# Designing a nanobody against RelE

The target is the bacterial addiction module toxin RelE.

Target sequence: MALKLDLERRARDFLDGLPAKQFRQVAVRLFDLLRDPDAPDTSALKNSPYRRADVGEYRIVYRVAVDVLIVPLVGRIYGG

Starting nanobody, numbered sequentially: EVQLVESGGGVVQPGGSLRLSCAASGFTFSDYYLYWYRQAAGIERELIASISSDGTASYVDSVKGRFTISRDNSENTMYLQMNSLRAEDTGLYYCARDDVVFGPDIEFISYWGQGTLVTVSS

Predicted structure:
């Protein structure tokens, strides 16, 4: 069963602020996560239902709940 | 401060119905995903349903078609309508809210109610 994507408002707002190239970079990573949310290049967050995945200078924080990949947070890893 | 209070649990016969409520305070209710979990004796809490800020619901297979999650953002309340109840639905039902924030690392915060007991027995 394929996962559905739900970007919470904070994550949507962050992505809406990215230049087109960086937006596409993060979007491609999100599609990869929909196909394989537990890929070896992702990490579980300790004592939580959340995982993280990095793409370039960005970090995606997400969880799978039932059939939805929920993304509450996307941000920059390096400096601000 | 964040508070979640479950209510509506009770004793019901198989095939019966119950409606659980989760009254929330201390945060902007309409901004958050909300969850129902349940815990049977001797096992870990399990997620059974979730609802997005705009009301989109998801359910685990064992309750799909029998349970309906909903929210009333004007009353800061989430609901779980449980129909066609079975013995395996017996347990303590919790509503929950998560938060994740960037800090030096990613911080995870989990908020839970006290739980409301549902007993399905003849």
């Amino acid at each position: 069963m394929a996962l559905k994507l739900d970007l919470e408002r904070r994550a949507r707002d962050f992505l809406d602020g990215l230049p087109a190239k960086q937006f596409r970079q993060v979007a491609v990573r999100l599609f990869d996560l929909l196909r394989d949310p537990d890929a070896p290049d992702t990490s579980a967050l300790k004592n939580s239902p959340y995982r993280r995945a990095d793409v370039g200078e960005y970090r995606i924080v997400y969880r799978v709940a039932v059939d939805v990949l929920i993304v509450p947070l996307v941000g920059r890893i390096y400096g601000g | 401060e964040v508070q979640l209070v479950e209510s509506g649990g009770g004793v019901v016969q198989p095939g019966g119905s119950l409606r659980l409520s989760c009254a929330a305070s201390g945060f902007t209710f309409s901004d958050y995903y909300l969850y129902w979990y349940r815990q049977a004796a001797g096992i870990e809490r399990e997620l059974i349903a979730s609802i997005s800020s705009d009301g989109t619901a998801s359910y685990v297979d064992s309750v799909k078609g029998r349970f309906t999650i909903s929210r009333d953002n004007s009353e800061n309340t989430m609901y779980l309508q449980m129909n066609s109840l079975r013995a395996e639905d017996t347990g303590l039902y919790y509503c929950a809210r998560d938060d994740v924030v960037f800090g030096p690392d990613i911080e995870f915060i989990s908020y839970w109610g006290q739980g409301t007991l549902v007993t399905v027995s003849s």

All structures and binding outcomes described here are computed predictions, not measurements.

## Round 1

What happens when the binder takes three substitutions: Tyr33 to Trp in CDR1, with Val101 to Asp and Phe108 to Ser in CDR3?

The variant scores below the starting nanobody, which remains the working design. Tyr33 hydrogen-bonds to target Asp6, Phe108 lies against target Ser48, Pro49 and Tyr50, and Val101 only grazes RelE. The variant has no reliable pose. Disturbing either aromatic contact could be costly, but no single substitution can be blamed.

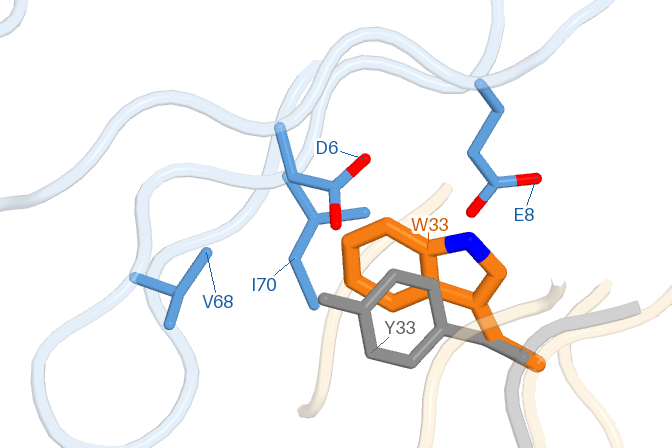
Tyr33 to Trp, overlaid on the earlier pose, with the old side chain gray, the new one orange and target Asp6, Glu8 and Ile70 blue. Each close-up shows one of several predicted models, with close polar atoms joined by dashes; the discussion ignores those that don't recur across predictions.

## Round 2

How does the binder fare with Ser58 to Asn in CDR2, plus Asp98 to Asn and Asp99 to Gly in CDR3?

It is predicted to bind far more weakly. The two aspartates form salt bridges with target Arg63 and Arg10 respectively, while Ser58 hydrogen-bonds to target Asp67. The new contacts are uncertain, but removing both charges that face these arginines is a plausible cause.

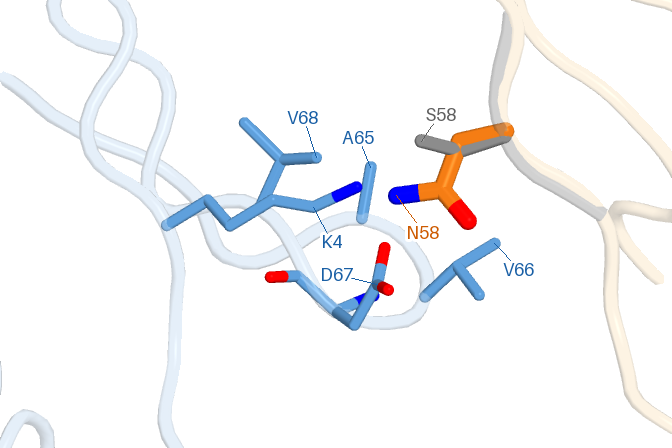
Ser58 to Asn, overlaid on the earlier pose near target Val66 and Asp67.

## Round 3

What does Ser58 to Gly do on its own?

The modelled interface deteriorates. Serine rests against Val66 in a target loop and hydrogen-bonds to neighbouring Asp67. The variant cannot be placed confidently, but glycine has no side chain to offer this loop and may also loosen CDR2.

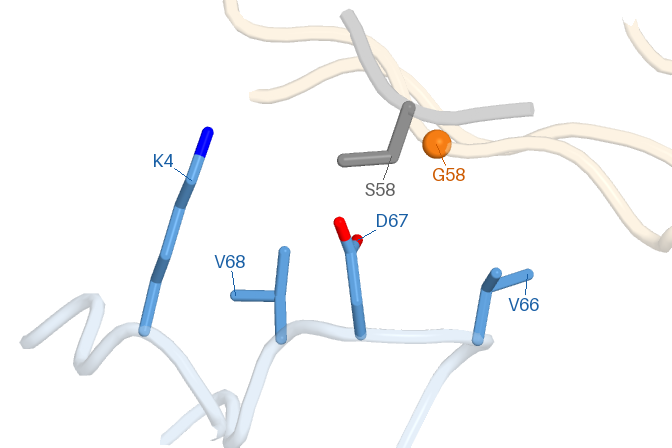
Ser58 to Gly beside target Val66 and Asp67.

## Round 4

One position along CDR2, what is the effect of Tyr59 to Ile?

The variant outperforms the working design in silico and replaces it. Both the aromatic ring and the smaller, branched isoleucine only brush target Val66. Elsewhere, binder Asp31 loses its salt bridge to target Arg9, which suggests that this pair is dispensable. The contacts do not explain the gain.

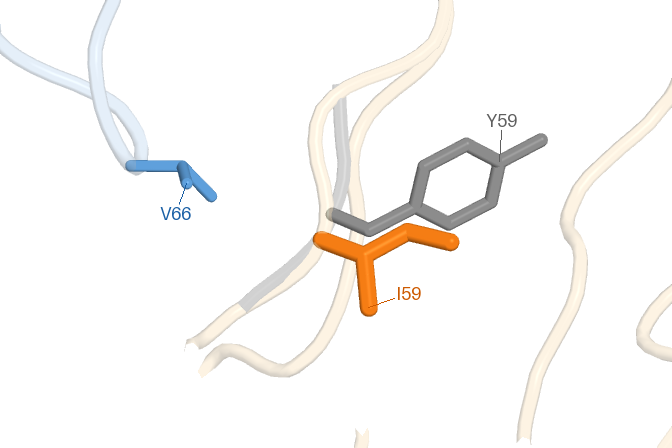
Tyr59 to Ile beside target Val66.

## Round 5

What follows from trimming Val100 to Ala in CDR3?

The substitution is predicted to destabilize the complex severely. Valine nestles among target Tyr50, Val61, Pro72 and Leu73, and makes a backbone hydrogen bond to target Arg10. No dependable pose emerges for the variant. Alanine could in principle keep the backbone bond, so lost hydrophobic packing is the likelier cause.

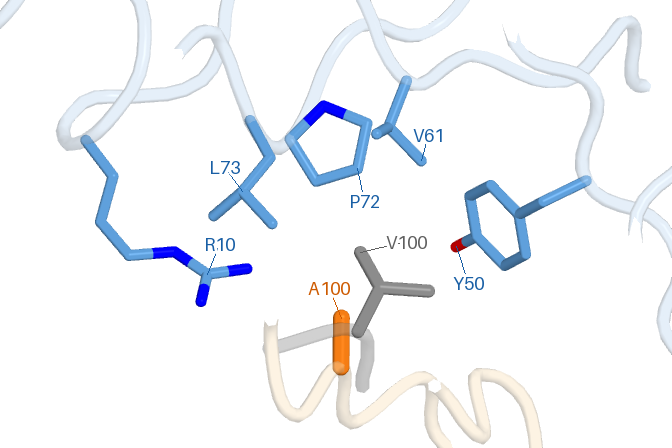
Val100 to Ala, overlaid on the earlier pose among target Tyr50, Val61, Pro72 and Leu73.

## Round 6

How does CDR3 respond to Asp98 to Ala?

The variant scores far below the working design. Asp98 pairs with target Arg63, and both touches and hydrogen-bonds to target Tyr50. Alanine supplies neither a charge nor a side-chain hydrogen bond, which probably accounts for the drop, although the variant's placement is unresolved.

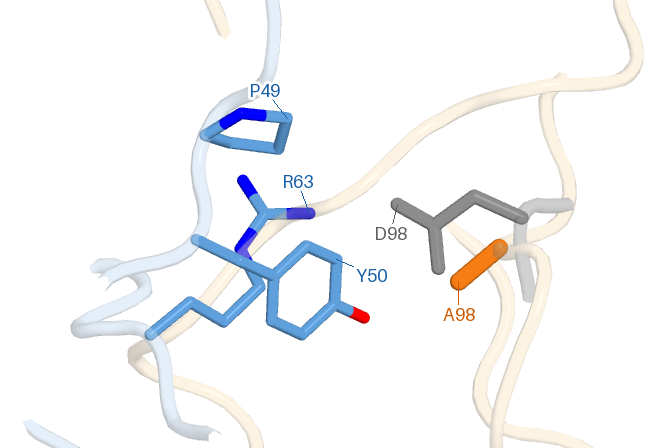
Asp98 to Ala, overlaid on the earlier pose near target Tyr50 and Arg63.

## Round 7

What about Asp98 to Asn, this time alone?

Again the binder is predicted to bind much more weakly, with no trustworthy pose. Asparagine is about the size of aspartate and can form hydrogen bonds, but it is neutral. Taken with the alanine result, this points to the negative charge facing target Arg63 as a key feature. This substitution could also be enough to explain round 2.

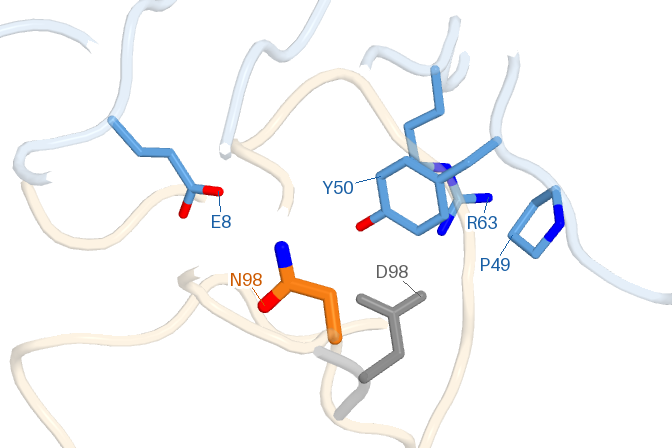
Asp98 to Asn, overlaid on the earlier pose near target Tyr50 and Arg63.

## Round 8

What comes of combining Ser50 to Trp in CDR2 with Asp99 to Tyr and Phe102 to Tyr in CDR3?

The modelled interface deteriorates sharply. In the working design, Ser50 skims target Ala65 and Val66, Asp99 pairs with target Arg10, and Phe102 covers target Leu73, Val74 and Gly75. Crowding by tryptophan, the lost charge or a hydroxyl on a nonpolar surface could each contribute. The variant's geometry is too uncertain to say more.

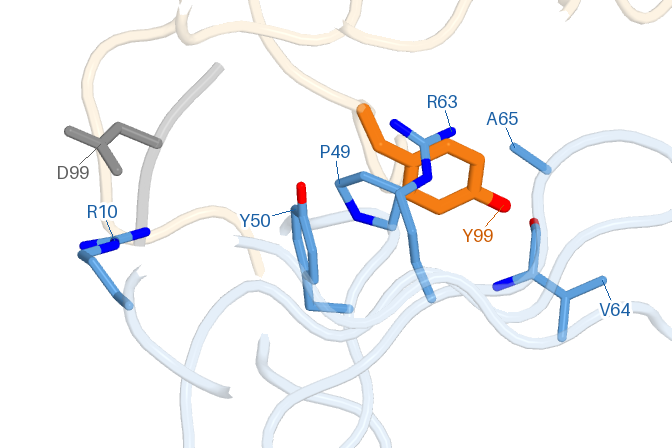
Asp99 to Tyr, overlaid on the earlier pose with target Arg10, Tyr50 and Arg63.

## Round 9

Does lengthening Val101 to Leu in CDR3 make a difference?

The variant underperforms in silico. Valine makes glancing contact with target Arg10 and Leu73, and leucine retains only the touch on Leu73. The extra carbon gains no packing, though such faint contacts hardly explain the decline. The loop may prefer valine's branching close to the backbone.

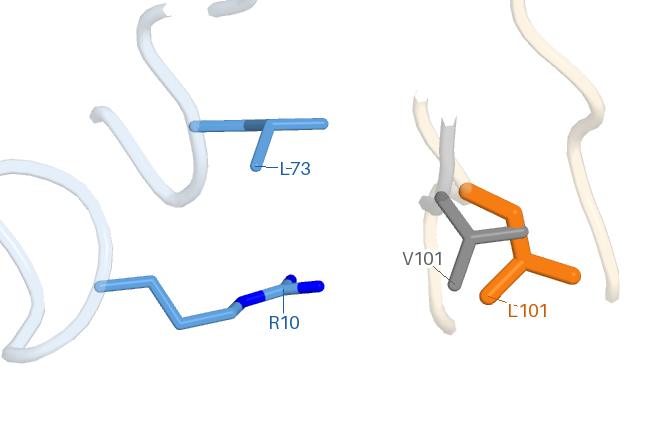
Val101 to Leu near target Arg10 and Leu73.

## Round 10

What is the result of Tyr35 to Gly in CDR1?

This is predicted to destabilize the complex greatly. The tyrosine leans on Arg63 and Ile70 in the target's strands. The variant has no convincing pose, but removing the ring presumably leaves a gap beside the same arginine that binder Asp98 engages.

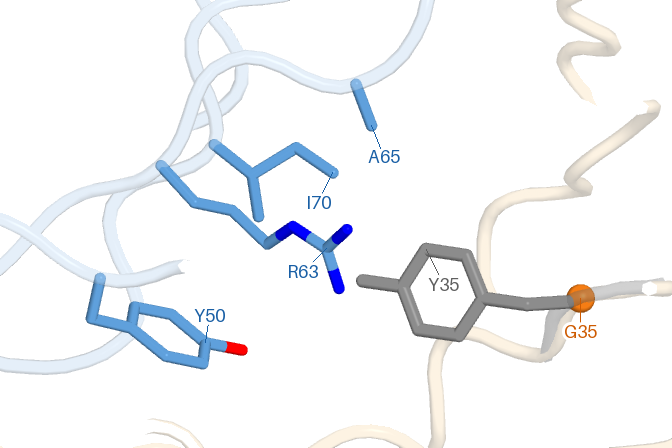
Tyr35 to Gly, overlaid on the earlier pose near target Arg63 and Ile70.

## Round 11

How do Asp31 to Arg in CDR1, and Asp99 to Trp and Ile106 to Trp in CDR3, act together?

The combination scores far below the working design. Asp31 lies at the fringe by target Glu8 and Arg9, Asp99 pairs with target Arg10, and Ile106 fits against target Leu45, Arg52, Arg59 and Val61. The new arrangement is unclear. Removing two acids and adding a base may suit this arginine-rich surface poorly, and tryptophan may be too large at position 106.

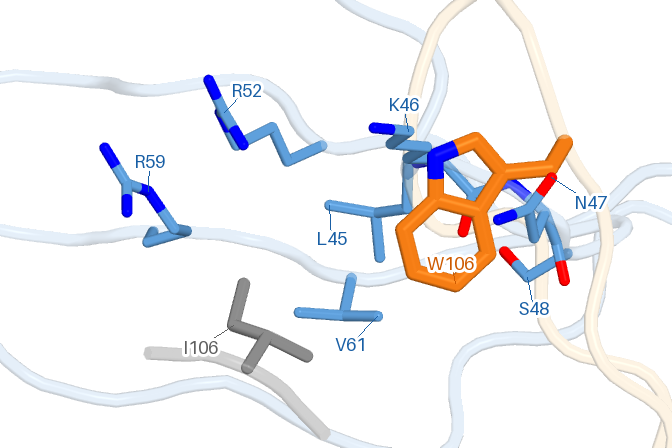
Ile106 to Trp, overlaid on the earlier pose among target Leu45, Arg52, Arg59 and Val61.

## Round 12

What does Ser52 to Arg in CDR2 bring?

The variant is predicted to bind more weakly. Serine scarcely reaches target Asp6, whereas arginine lies against it and forms a salt bridge. However, binder Tyr35 loses contact with target Ile70, and binder Ile106 with target Arg52. Accommodating the long side chain seems to cost more in packing than the new charge pair returns.

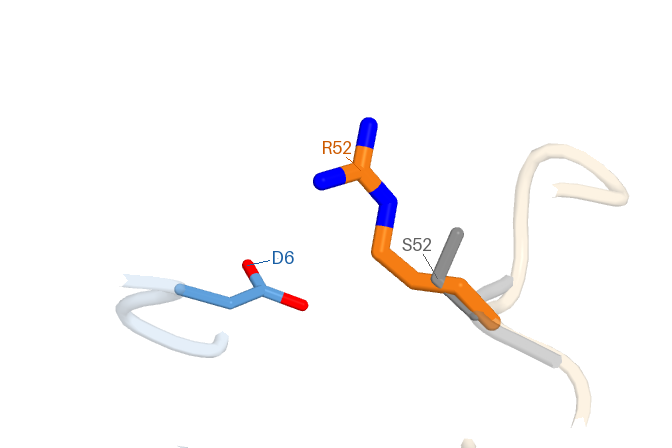
Ser52 to Arg beside target Asp6.

## Round 13

Late in CDR3, what happens with Ile109 to Tyr?

The modelled interface improves greatly, and the variant becomes the working design. Neither residue holds a steady contact with RelE. The gains appear elsewhere, as binder Val60 meets target Val66 and binder Phe102 meets target Val61. The effect is therefore probably indirect, perhaps through tyrosine settling CDR3 into a better-fitting shape.

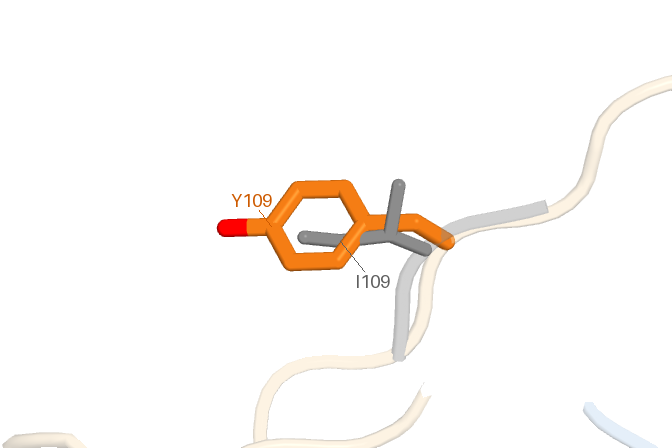
Ile109 to Tyr, with no target residue near enough to draw.

## Round 14

Next door, what does Ser110 to Gly do?

The variant scores about level with the working design, which keeps its serine. Neither residue engages the target consistently, so losing the hydroxyl appears to matter little.

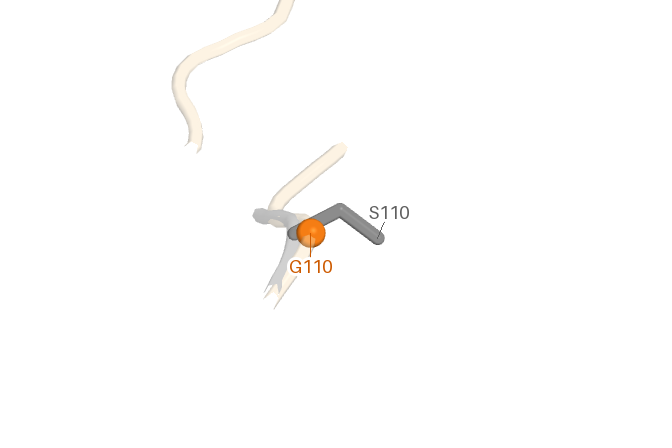
Ser110 to Gly, with no target residue within drawing range.

## Round 15

What is the joint effect of Leu34 to Met in CDR1, Ser53 to Gly in CDR2 and Phe108 to Tyr in CDR3?

Together they are predicted to stabilize the complex, and all three enter the working design. Positions 34 and 53 have no lasting target contact before or after. Tyr108 covers target Asn47, Ser48, Pro49 and Tyr50, just as phenylalanine does. The contacts leave the gain unexplained, and no one substitution can take the credit.

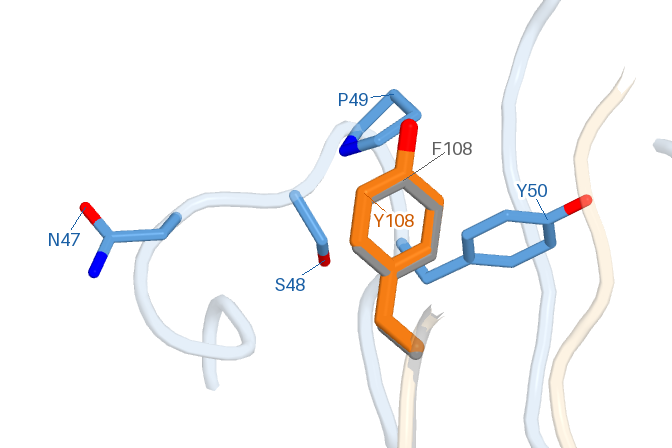
Phe108 to Tyr against target Asn47, Ser48, Pro49 and Tyr50.

## Round 16

How does CDR3 handle Asp98 to Glu, Phe102 to Leu and Tyr108 to Phe at once?

The variant underperforms badly in silico. Glu98 preserves the interactions with target Tyr50 and Arg63. Leu102, however, touches only target Gly75, giving up Val61, Leu73 and Val74, and Phe108 loses target Asn47. Reduced hydrophobic coverage at position 102 is the most visible suspect, though strain from the longer glutamate or the change at 108 may contribute.

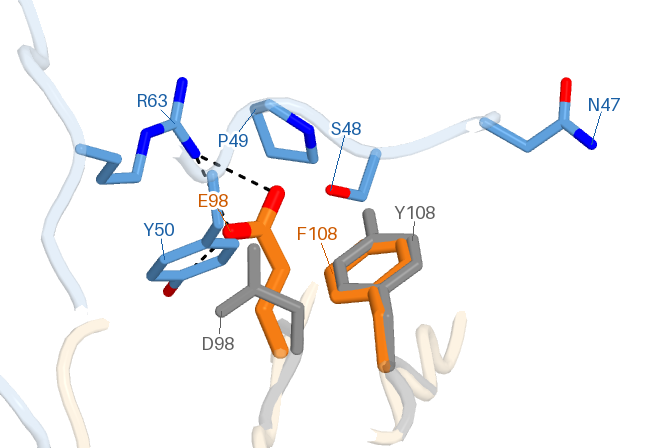
Tyr108 to Phe and Asp98 to Glu near target Asn47, Tyr50 and Arg63.

## Round 17

Back in CDR1, how does Tyr35 to Thr compare?

It scores far below the working design and yields no reliable pose. Threonine has a hydroxyl but is probably too short to replace the ring against target Arg63 and Ile70. Together with the glycine result, this suggests that the position needs reach and a broad packing surface.

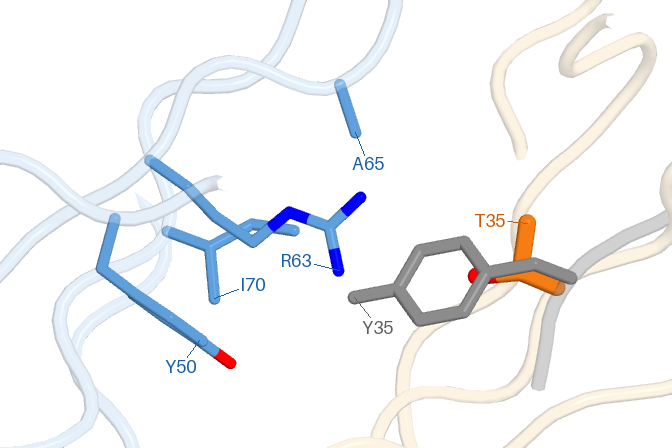
Tyr35 to Thr near target Arg63 and Ile70.

## Round 18

What follows from Tyr33 to Asp in CDR1?

The binder is predicted to bind far more weakly. Tyrosine hydrogen-bonds to target Asp6 and rests on Asp6, Glu8 and Ile70. Aspartate keeps only the packing with Glu8 and puts a negative charge near both target acids, so repulsion probably compounds the loss of the ring. Elsewhere, binder Ser58 loses its hydrogen bond to target Asp67, binder Phe102 trades target Val61 for Arg59, and binder Asp31 gains contact with target Arg9.

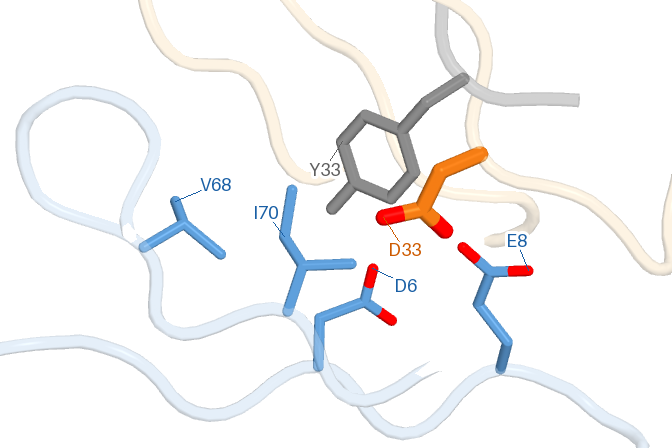
Tyr33 to Asp near target Asp6, Glu8 and Ile70.

## What RelE wants from a binder

The best design is that of round 15, which scores far above the start and has a confidently predicted interface. It carries Leu34 to Met, Ser53 to Gly, Tyr59 to Ile, Phe108 to Tyr and Ile109 to Tyr.

Final sequence: EVQLVESGGGVVQPGGSLRLSCAASGFTFSDYYMYWYRQAAGIERELIASISGDGTASIVDSVKGRFTISRDNSENTMYLQMNSLRAEDTGLYYCARDDVVFGPDIEYYSYWGQGTLVTVSS

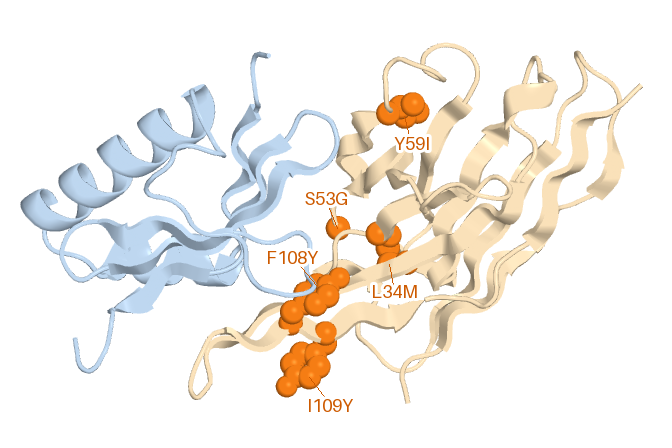
The final complex, with the target pale blue, the binder pale orange and the substituted side chains as orange spheres.

The predictions favor a CDR3 that combines acids with hydrophobic packing. Binder Asp98 faces target Arg63 and Tyr50, and Asp99 faces target Arg10, although Asp99 is never substituted alone. Val100 fills a nonpolar patch, flanked by aromatic Phe102 and aliphatic Ile106, while Tyr108 covers the target loop from Asn47 to Tyr50. The preferences at those three flanking positions rest on combined substitutions.

Outside CDR3, the predictions favor tyrosines at binder positions 33 and 35 and serine at 58, beside target Asp67. In the framework, Tyr37 hydrogen-bonds to target Arg63, and Leu47 and Val60 rest on target Val66.

They disfavor shrinking Tyr35 or Val100, neutralizing Asp98, placing an acid beside target Asp6 and Glu8, and adding a salt bridge at the expense of existing packing. The favored route preserves the chemistry of the central contacts and varies the residues around them, as with tyrosine at binder position 109.